The target was an Hpt domain-containing protein from Cellulosimicrobium.

Target sequence: MKDDLRRAWTALADDLDGDAQAVRRFFVAYRDLLVPRIEAAAAALARGDEGEARRMLLTVRSTSLMVGAEEVAAAVTRVLDRSGVRRVADERRALDELRAVARTVLEEVTWLLSDPPTTLGQPIGSKR

Starting binder sequence: MTKEEKKELLMAYAMAFMRGKIPEEVKEAVKEILEENGVSFEEFEKLPGKERIKKLKEVLEKL

Predicted complex (target, then binder):
Amino acid sequence: MKDDLRRAWTALADDLDGDAQAVRRFFVAYRDLLVPRIEAAAAALARGDEGEARRMLLTVRSTSLMVGAEEVAAAVTRVLDRSGVRRVADERRALDELRAVARTVLEEVTWLLSDPPTTLGQPIGSKR
Amino acid sequence: MTKEEKKELLMAYAMAFMRGKIPEEVKEAVKEILEENGVSFEEFEKLPGKERIKKLKEVLEKL
Repeated sequence: MKDDLRRAWTALADDLDGDAQAVRRFFVAYRDLLVPRIEAAAAALARGDEGEARRMLLTVRSTSLMVGAEEVAAAVTRVLDRSGVRRVADERRALDELRAVARTVLEEVTWLLSDPPTTLGQPIGSKR
Repeated sequence: MTKEEKKELLMAYAMAFMRGKIPEEVKEAVKEILEENGVSFEEFEKLPGKERIKKLKEVLEKL
């Protein structure tokens, strides 16, 4: 949800004393790493490396919560709930759902980066 | 881990630390990164908060 991302940006900036550049760098890193990290987790699941897949998926969930992408975090939880000895079709469906919501969130992050929130007293320009 | 993933995880640690709650998977990843760069995680966790952020920045700049 776009409002969640904007609220997370503002909260992170407040935590960092208005350092909007640090917040921007984190959102850029999240955008650039999200899909590659999901695909690496999917590859680990396909080869049966459940420990590596879990580590990667937990990282996706944690960074998603930090940027306010709760839908991605929820989709990761559904993959984790269906991994292991569960049916392959259920795992594939959960992964496809994660991929779909991730792409939606990446569009929202890209839009956010083009017009980030403005807070009173920040030293950077308001529209970039 | 790629260089870019390491940078993201060091930033995630710093941001989570400011919030007072660091997810375990972030902590584990940062431990690996710091120890690869010659920084004991045990000693790092003993540092005051400002010194932790300073150390993370030092390692991030070396990546």

All structures and effects on binding described here were computed, so they are plausible estimates rather than measurements.

The first variant combined E8Y and M11R and was predicted to impair binding severely. In the binder's first helix, Glu8 had rested against target Ala29 and Leu33 and formed a salt bridge with Arg37, while Met11 had touched target Arg25 and Phe26. The variant could not be placed reliably, perhaps because tyrosine gave up the charge pair and arginine brought positive charge near target Arg25.

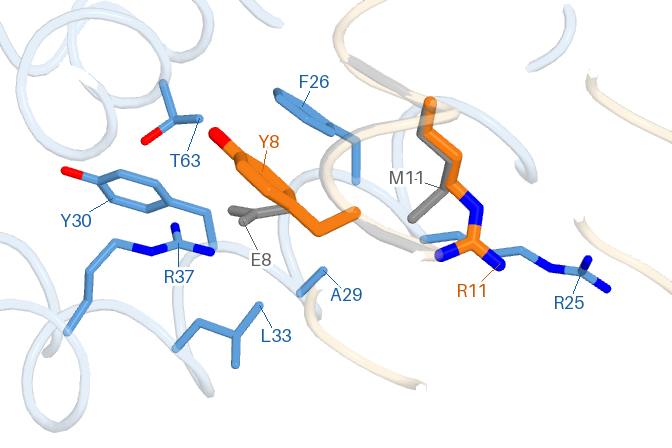
E8Y and M11R overlaid on the parent pose, with old side chains gray, new ones orange and target residues, including Arg25, Phe26 and Arg37, blue. Only one of the repeated predictions is pictured each time, with dashes for its possible hydrogen bonds; the discussion ignores those that don't recur across predictions.

E8R with R19P was computed to be highly unfavorable and gave no dependable binding mode. Binder Arg19 had contacted target Leu12 and paired with Asp15, so both substitutions removed a salt bridge partner. Arginine at position 8 may also have repelled target Arg37, and proline could have distorted the helix.

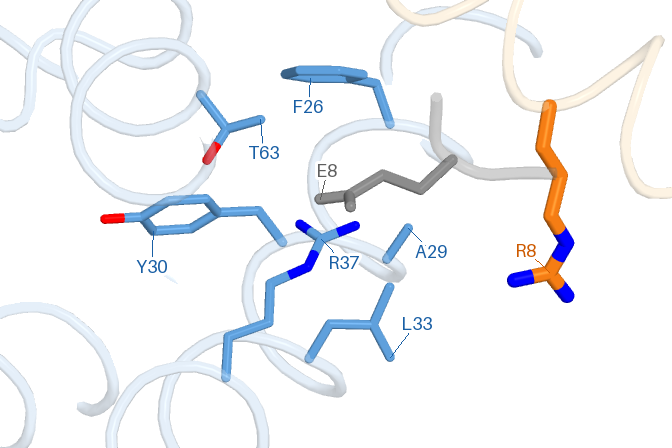
E8R beside target Phe26, Leu33 and Arg37.

The M15I and R19V variant greatly underperformed in silico. Binder Met15 had lain on a hydrophobic patch formed by target Leu12, Leu16 and Phe26. The new arrangement was uncertain, but isoleucine, which branches near the backbone, may have fitted that patch poorly, and valine could not pair with target Asp15.

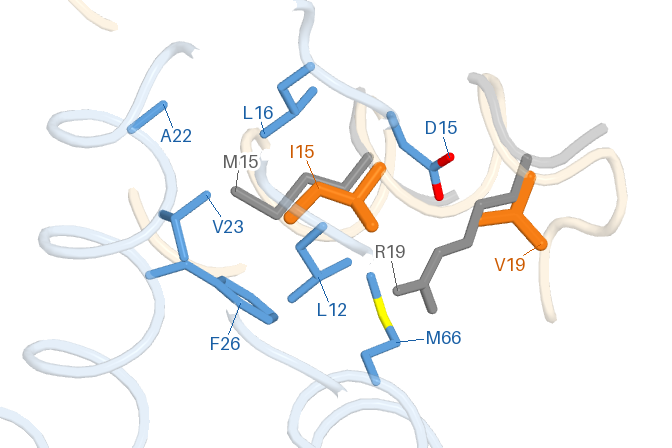
M15I and R19V near target Leu12, Asp15, Leu16 and Phe26.

At the same positions, M15T and R19E were predicted to be harmful. Without a reliable complex, the explanation was tentative: threonine offered less nonpolar surface than methionine, and glutamate put an acid where arginine had complemented target Asp15.

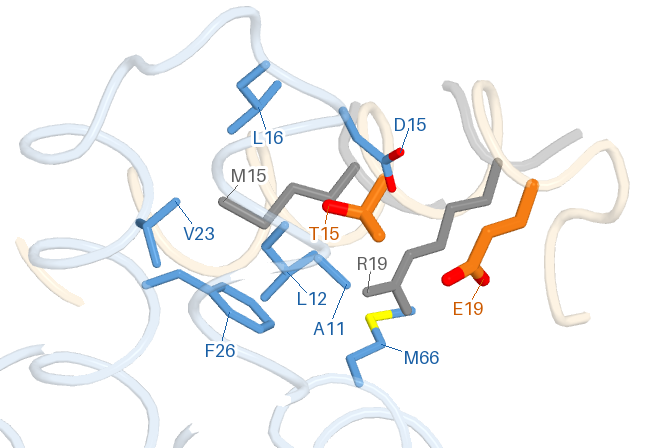
M15T and R19E overlaid on the parent pose, near target Leu12, Asp15 and Phe26.

A variant carrying E4D and E25A was predicted to bind much more weakly, and its placement was unresolved. Binder Glu4 had only grazed target Leu33, whereas Glu25, in the second helix, had leaned on target Leu58 and hydrogen-bonded to Ser62. Losing that bond was a plausible cause, although aspartate also tends to weaken helices.

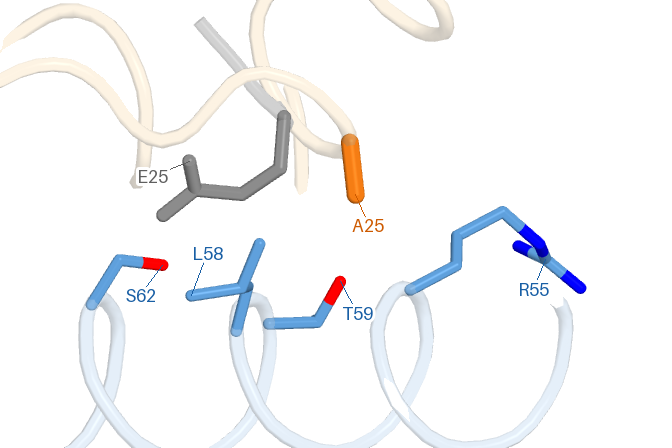
E25A opposite target Leu58, Thr59 and Ser62.

E4M together with M15F was predicted to improve binding greatly. Where glutamate had hardly reached the target, Met4 lay against target Ala29, Asp32 and Leu33. Binder Phe15 kept methionine's contacts with target Leu12, Leu16 and Phe26, and its broad, rigid ring may have filled that patch better. The two contributions could not be separated, and both substitutions were carried into the new parent sequence.

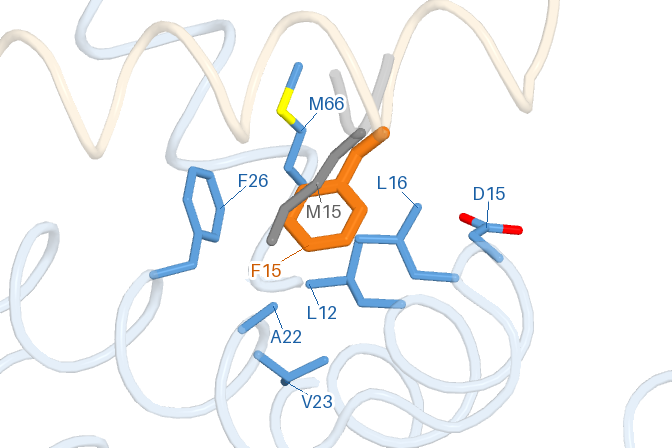
M15F among target Leu12, Leu16 and Phe26.

Against this parent sequence, F15I with P23S was computed to be strongly unfavorable. Binder Ile15 retained target Leu12 and Phe26 but exchanged Leu16 for Met66, and binder Met11 gained contact with target Arg25. In the binder's loop, Ser23 hydrogen-bonded to target Ser62, which proline had simply rested against. These gains apparently did not make up for losing the aromatic ring, proline's rigidity, or both.

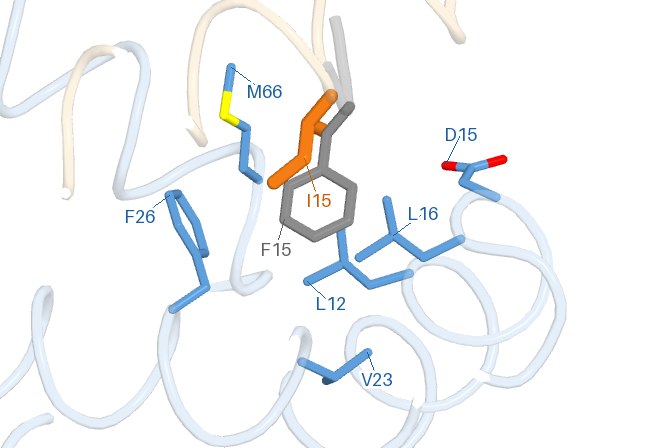
F15I with target Leu12, Leu16, Phe26 and Met66.

E5Q and A12S were predicted to be very harmful. Binder Gln5 touched target Leu33 as glutamate had, but Ser12 kept only target Met66, whereas alanine had also met Phe26. A hydroxyl may have been poorly suited to these nonpolar neighbors, though the lost charge at position 5 could also have mattered.

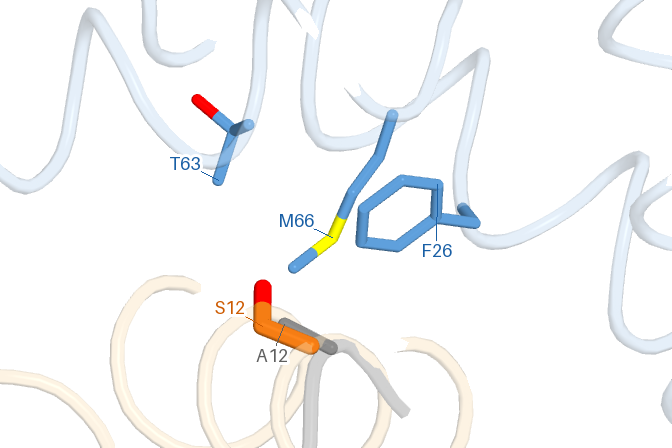
A12S next to target Phe26, Thr63 and Met66.

Pairing R19E with E61S produced a variant that underperformed in silico. The salt bridge from binder Arg19 to target Asp15 gave way to two neighboring negative charges, which probably repelled each other. Binder Glu61 had merely brushed target Arg25, and Ser61 made no lasting contact.

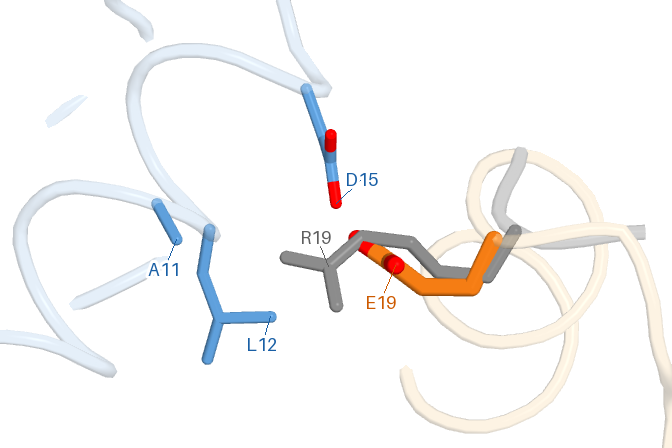
R19E near target Ala11, Leu12 and Asp15.

E5T plus E25A was predicted to impair binding sharply, leaving no trustworthy model of the complex. Binder Glu5 had contacted target Leu33, and alanine again removed the group that bonded to target Ser62. Both variants containing E25A had fared badly, which pointed to a role for binder Glu25 without isolating it.

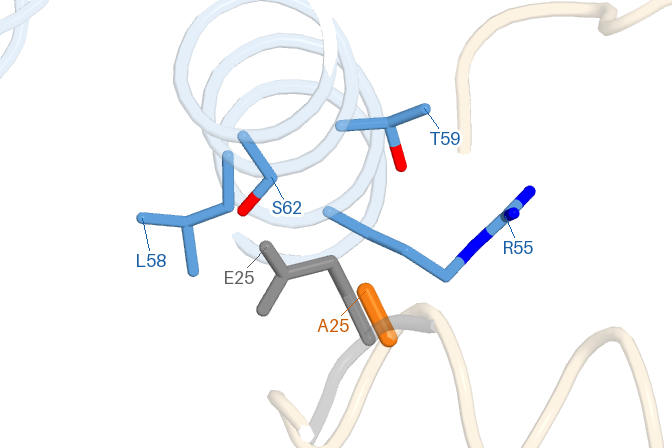
E25A overlaid on the parent pose, beside target Leu58 and Ser62.

With M4E and F17K, the binder was predicted to bind far more weakly. Restoring Glu4 reduced methionine's contacts with target Ala29, Asp32 and Leu33 to a glancing touch on Leu33, consistent with Met4 being useful. Neither residue at binder position 17 engaged the target steadily, so any effect there may have involved the binder's own fold.

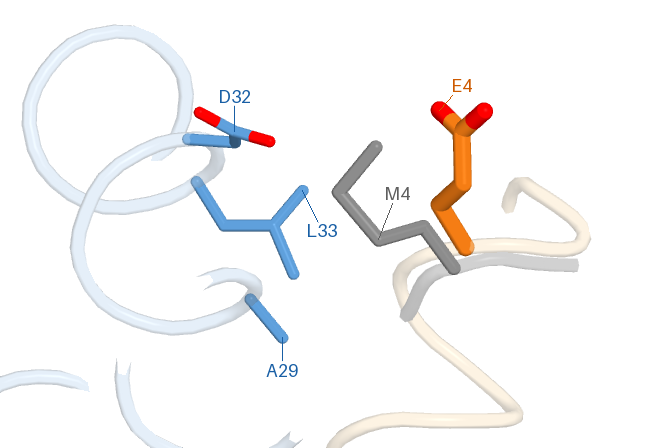
M4E alongside target Ala29, Asp32 and Leu33.

The combination of A16V and L60F was computed to be very unfavorable. Binder Ala16 and Leu60 had made only marginal contact with target Met66 and Arg25, respectively, and the variant had no well-defined placement. Crowding by the larger side chains was possible, but the contacts did not explain the result.

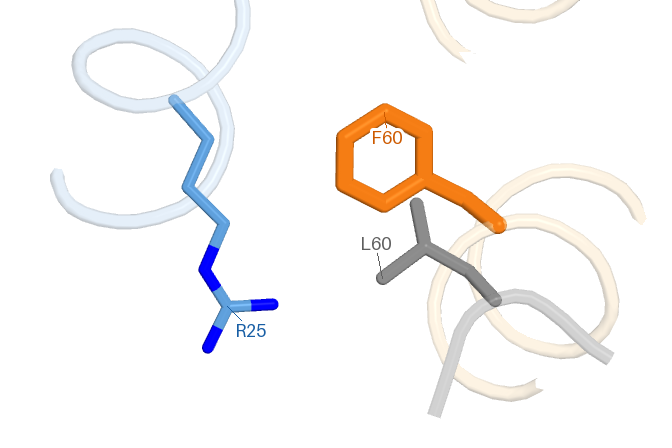
L60F beside target Arg25.

E8A with R19V underperformed by a wide margin in silico. Small nonpolar side chains replaced the binder's partners for target Arg37 and Asp15, and no reliable complex emerged. Those salt bridges, well apart along the first helix, may have helped hold it in register.

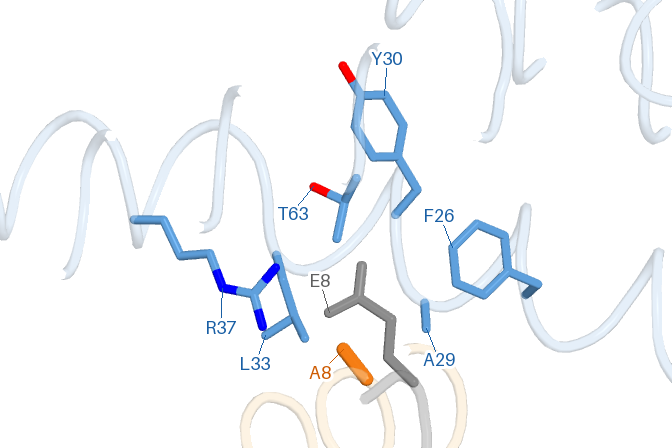
E8A near target Phe26, Leu33 and Arg37.

K7E and R19K were predicted to be helpful. Binder Lys7 had lacked a steady partner, whereas Glu7 formed a salt bridge with target Arg25. Lys19 preserved the bridge to target Asp15, and binder Phe15 additionally reached target Val23. Adding a charge pair while keeping the others was a likely reason for the gain, and both substitutions joined the parent sequence.

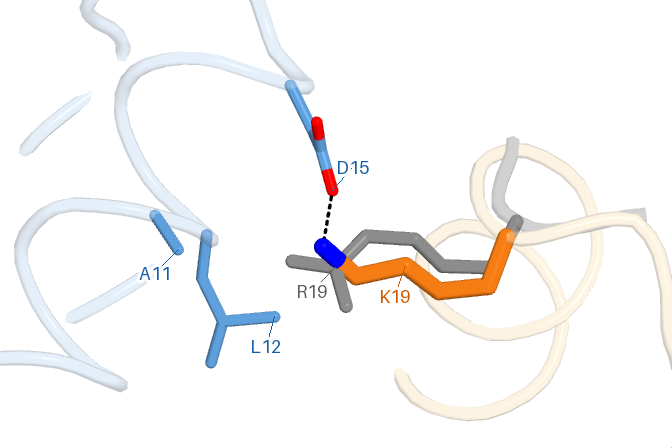
R19K facing target Ala11, Leu12 and Asp15.

Relative to the updated parent sequence, E8M with K62S was predicted to impair binding. Binder Met8 touched target Phe26, Ala29, Tyr30, Leu33 and Arg37 but could not form glutamate's salt bridge, while position 62 remained out of steady contact. Binder Glu25 gained target Thr59, but Phe15 lost target Val23 and binder Lys57 lost its bridge to target Asp19. Nonpolar contact at position 8 seemed an inadequate replacement for charge.

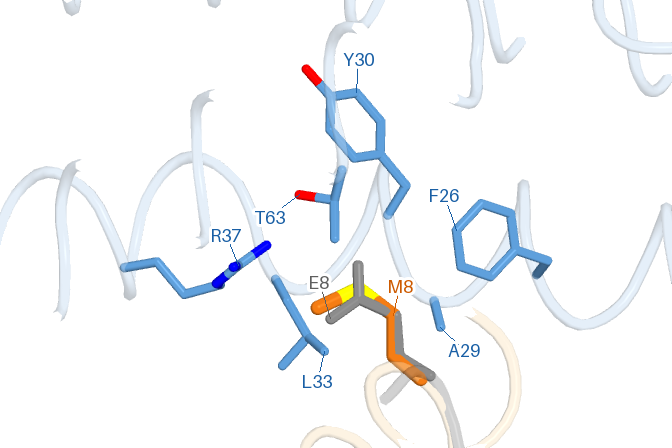
E8M among target Phe26, Tyr30, Leu33 and Arg37.

The variant with E5D and P23Y was computed to be strongly unfavorable. Binder Asp5 kept target Leu33 and added a salt bridge to Arg37, while Tyr23 kept target Ser62 and added Met66. These contacts did not account for the outcome. Aspartate's low helix propensity or a loop loosened by the loss of proline might have outweighed them.

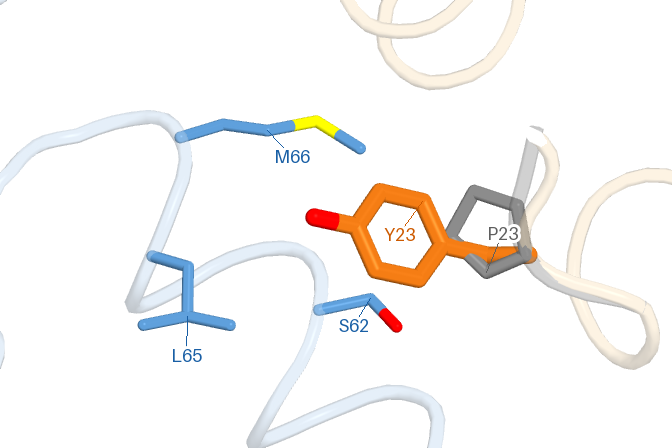
P23Y near target Ser62, Leu65 and Met66.

E7K combined with M11I was predicted to be harmful. Returning to Lys7 removed the salt bridge with target Arg25, supporting the value of an acid there. However, binder position 11 also shifted from target Ala22 and Phe26 to Arg25 and Phe26, so the cost may have been shared.

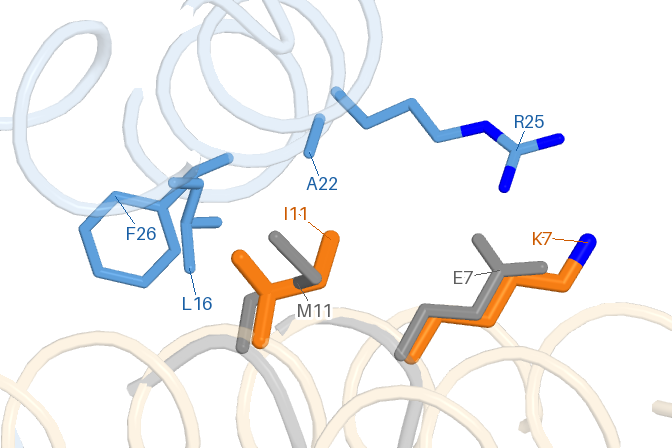
E7K and M11I beside target Ala22, Arg25 and Phe26.

A variant bearing M11V and V26L was predicted to bind much more weakly. The shorter Val11 kept target Phe26 but lost Ala22, and binder Leu26, like valine before it, only skimmed the target. Binder Phe15 traded target Val23 for Met66, while binder Pro23 and Lys57 lost target Ser62 and Asp19, respectively. Such scattered changes suggested that the whole binder had shifted.

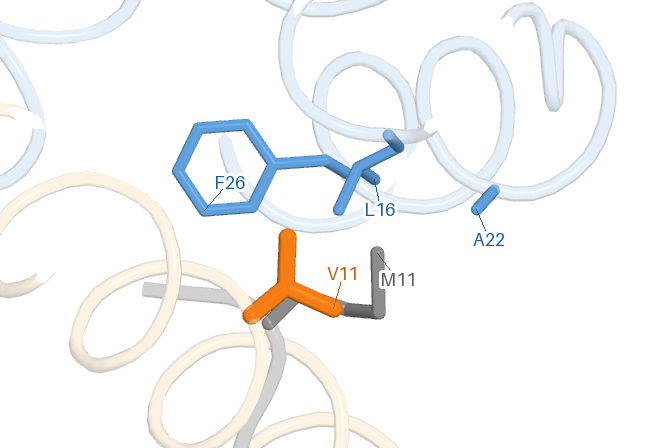
M11V near target Leu16, Ala22 and Phe26.

The best design carried E4M, K7E, M15F and R19K. It far outperformed the starting sequence in silico, and its interface was modelled with confidence.

Final binder sequence: MTKMEKEELLMAYAFAFMKGKIPEEVKEAVKEILEENGVSFEEFEKLPGKERIKKLKEVLEKL

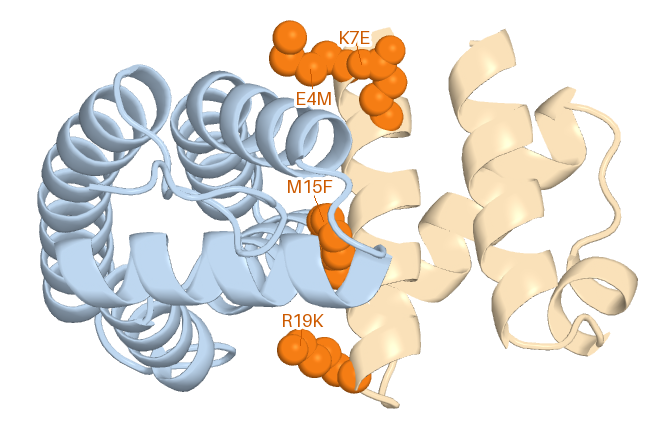
The final complex, with the target pale blue, the binder pale orange and the side chains changed by E4M, K7E, M15F and R19K as orange spheres.

Overall, the predictions favored a first helix with a nonpolar face fitted around target Phe26: a long, flexible Met11, a small Ala12 and an aromatic Phe15 that also reached target Leu12, Leu16 and Val23. Binder Met4 extended this face toward target Leu33. Around it, they favored complementary charges, with binder Glu7 and Glu8 opposite target Arg25 and Arg37, and binder Lys19 and Lys57 opposite target Asp15 and Asp19. Near target Ser62, they favored keeping the binder's rigid Pro23 and hydrogen-bonding Glu25.

Because substitutions came in pairs, each preference remained an inference. The predictions argued against losing the acid at binder position 7 or 8 or the positive charge at 19, placing side chains that branch near the backbone at 11 or 15, making 12 polar, and replacing Glu5, Pro23 or Glu25, even when the replacement offered extra contacts.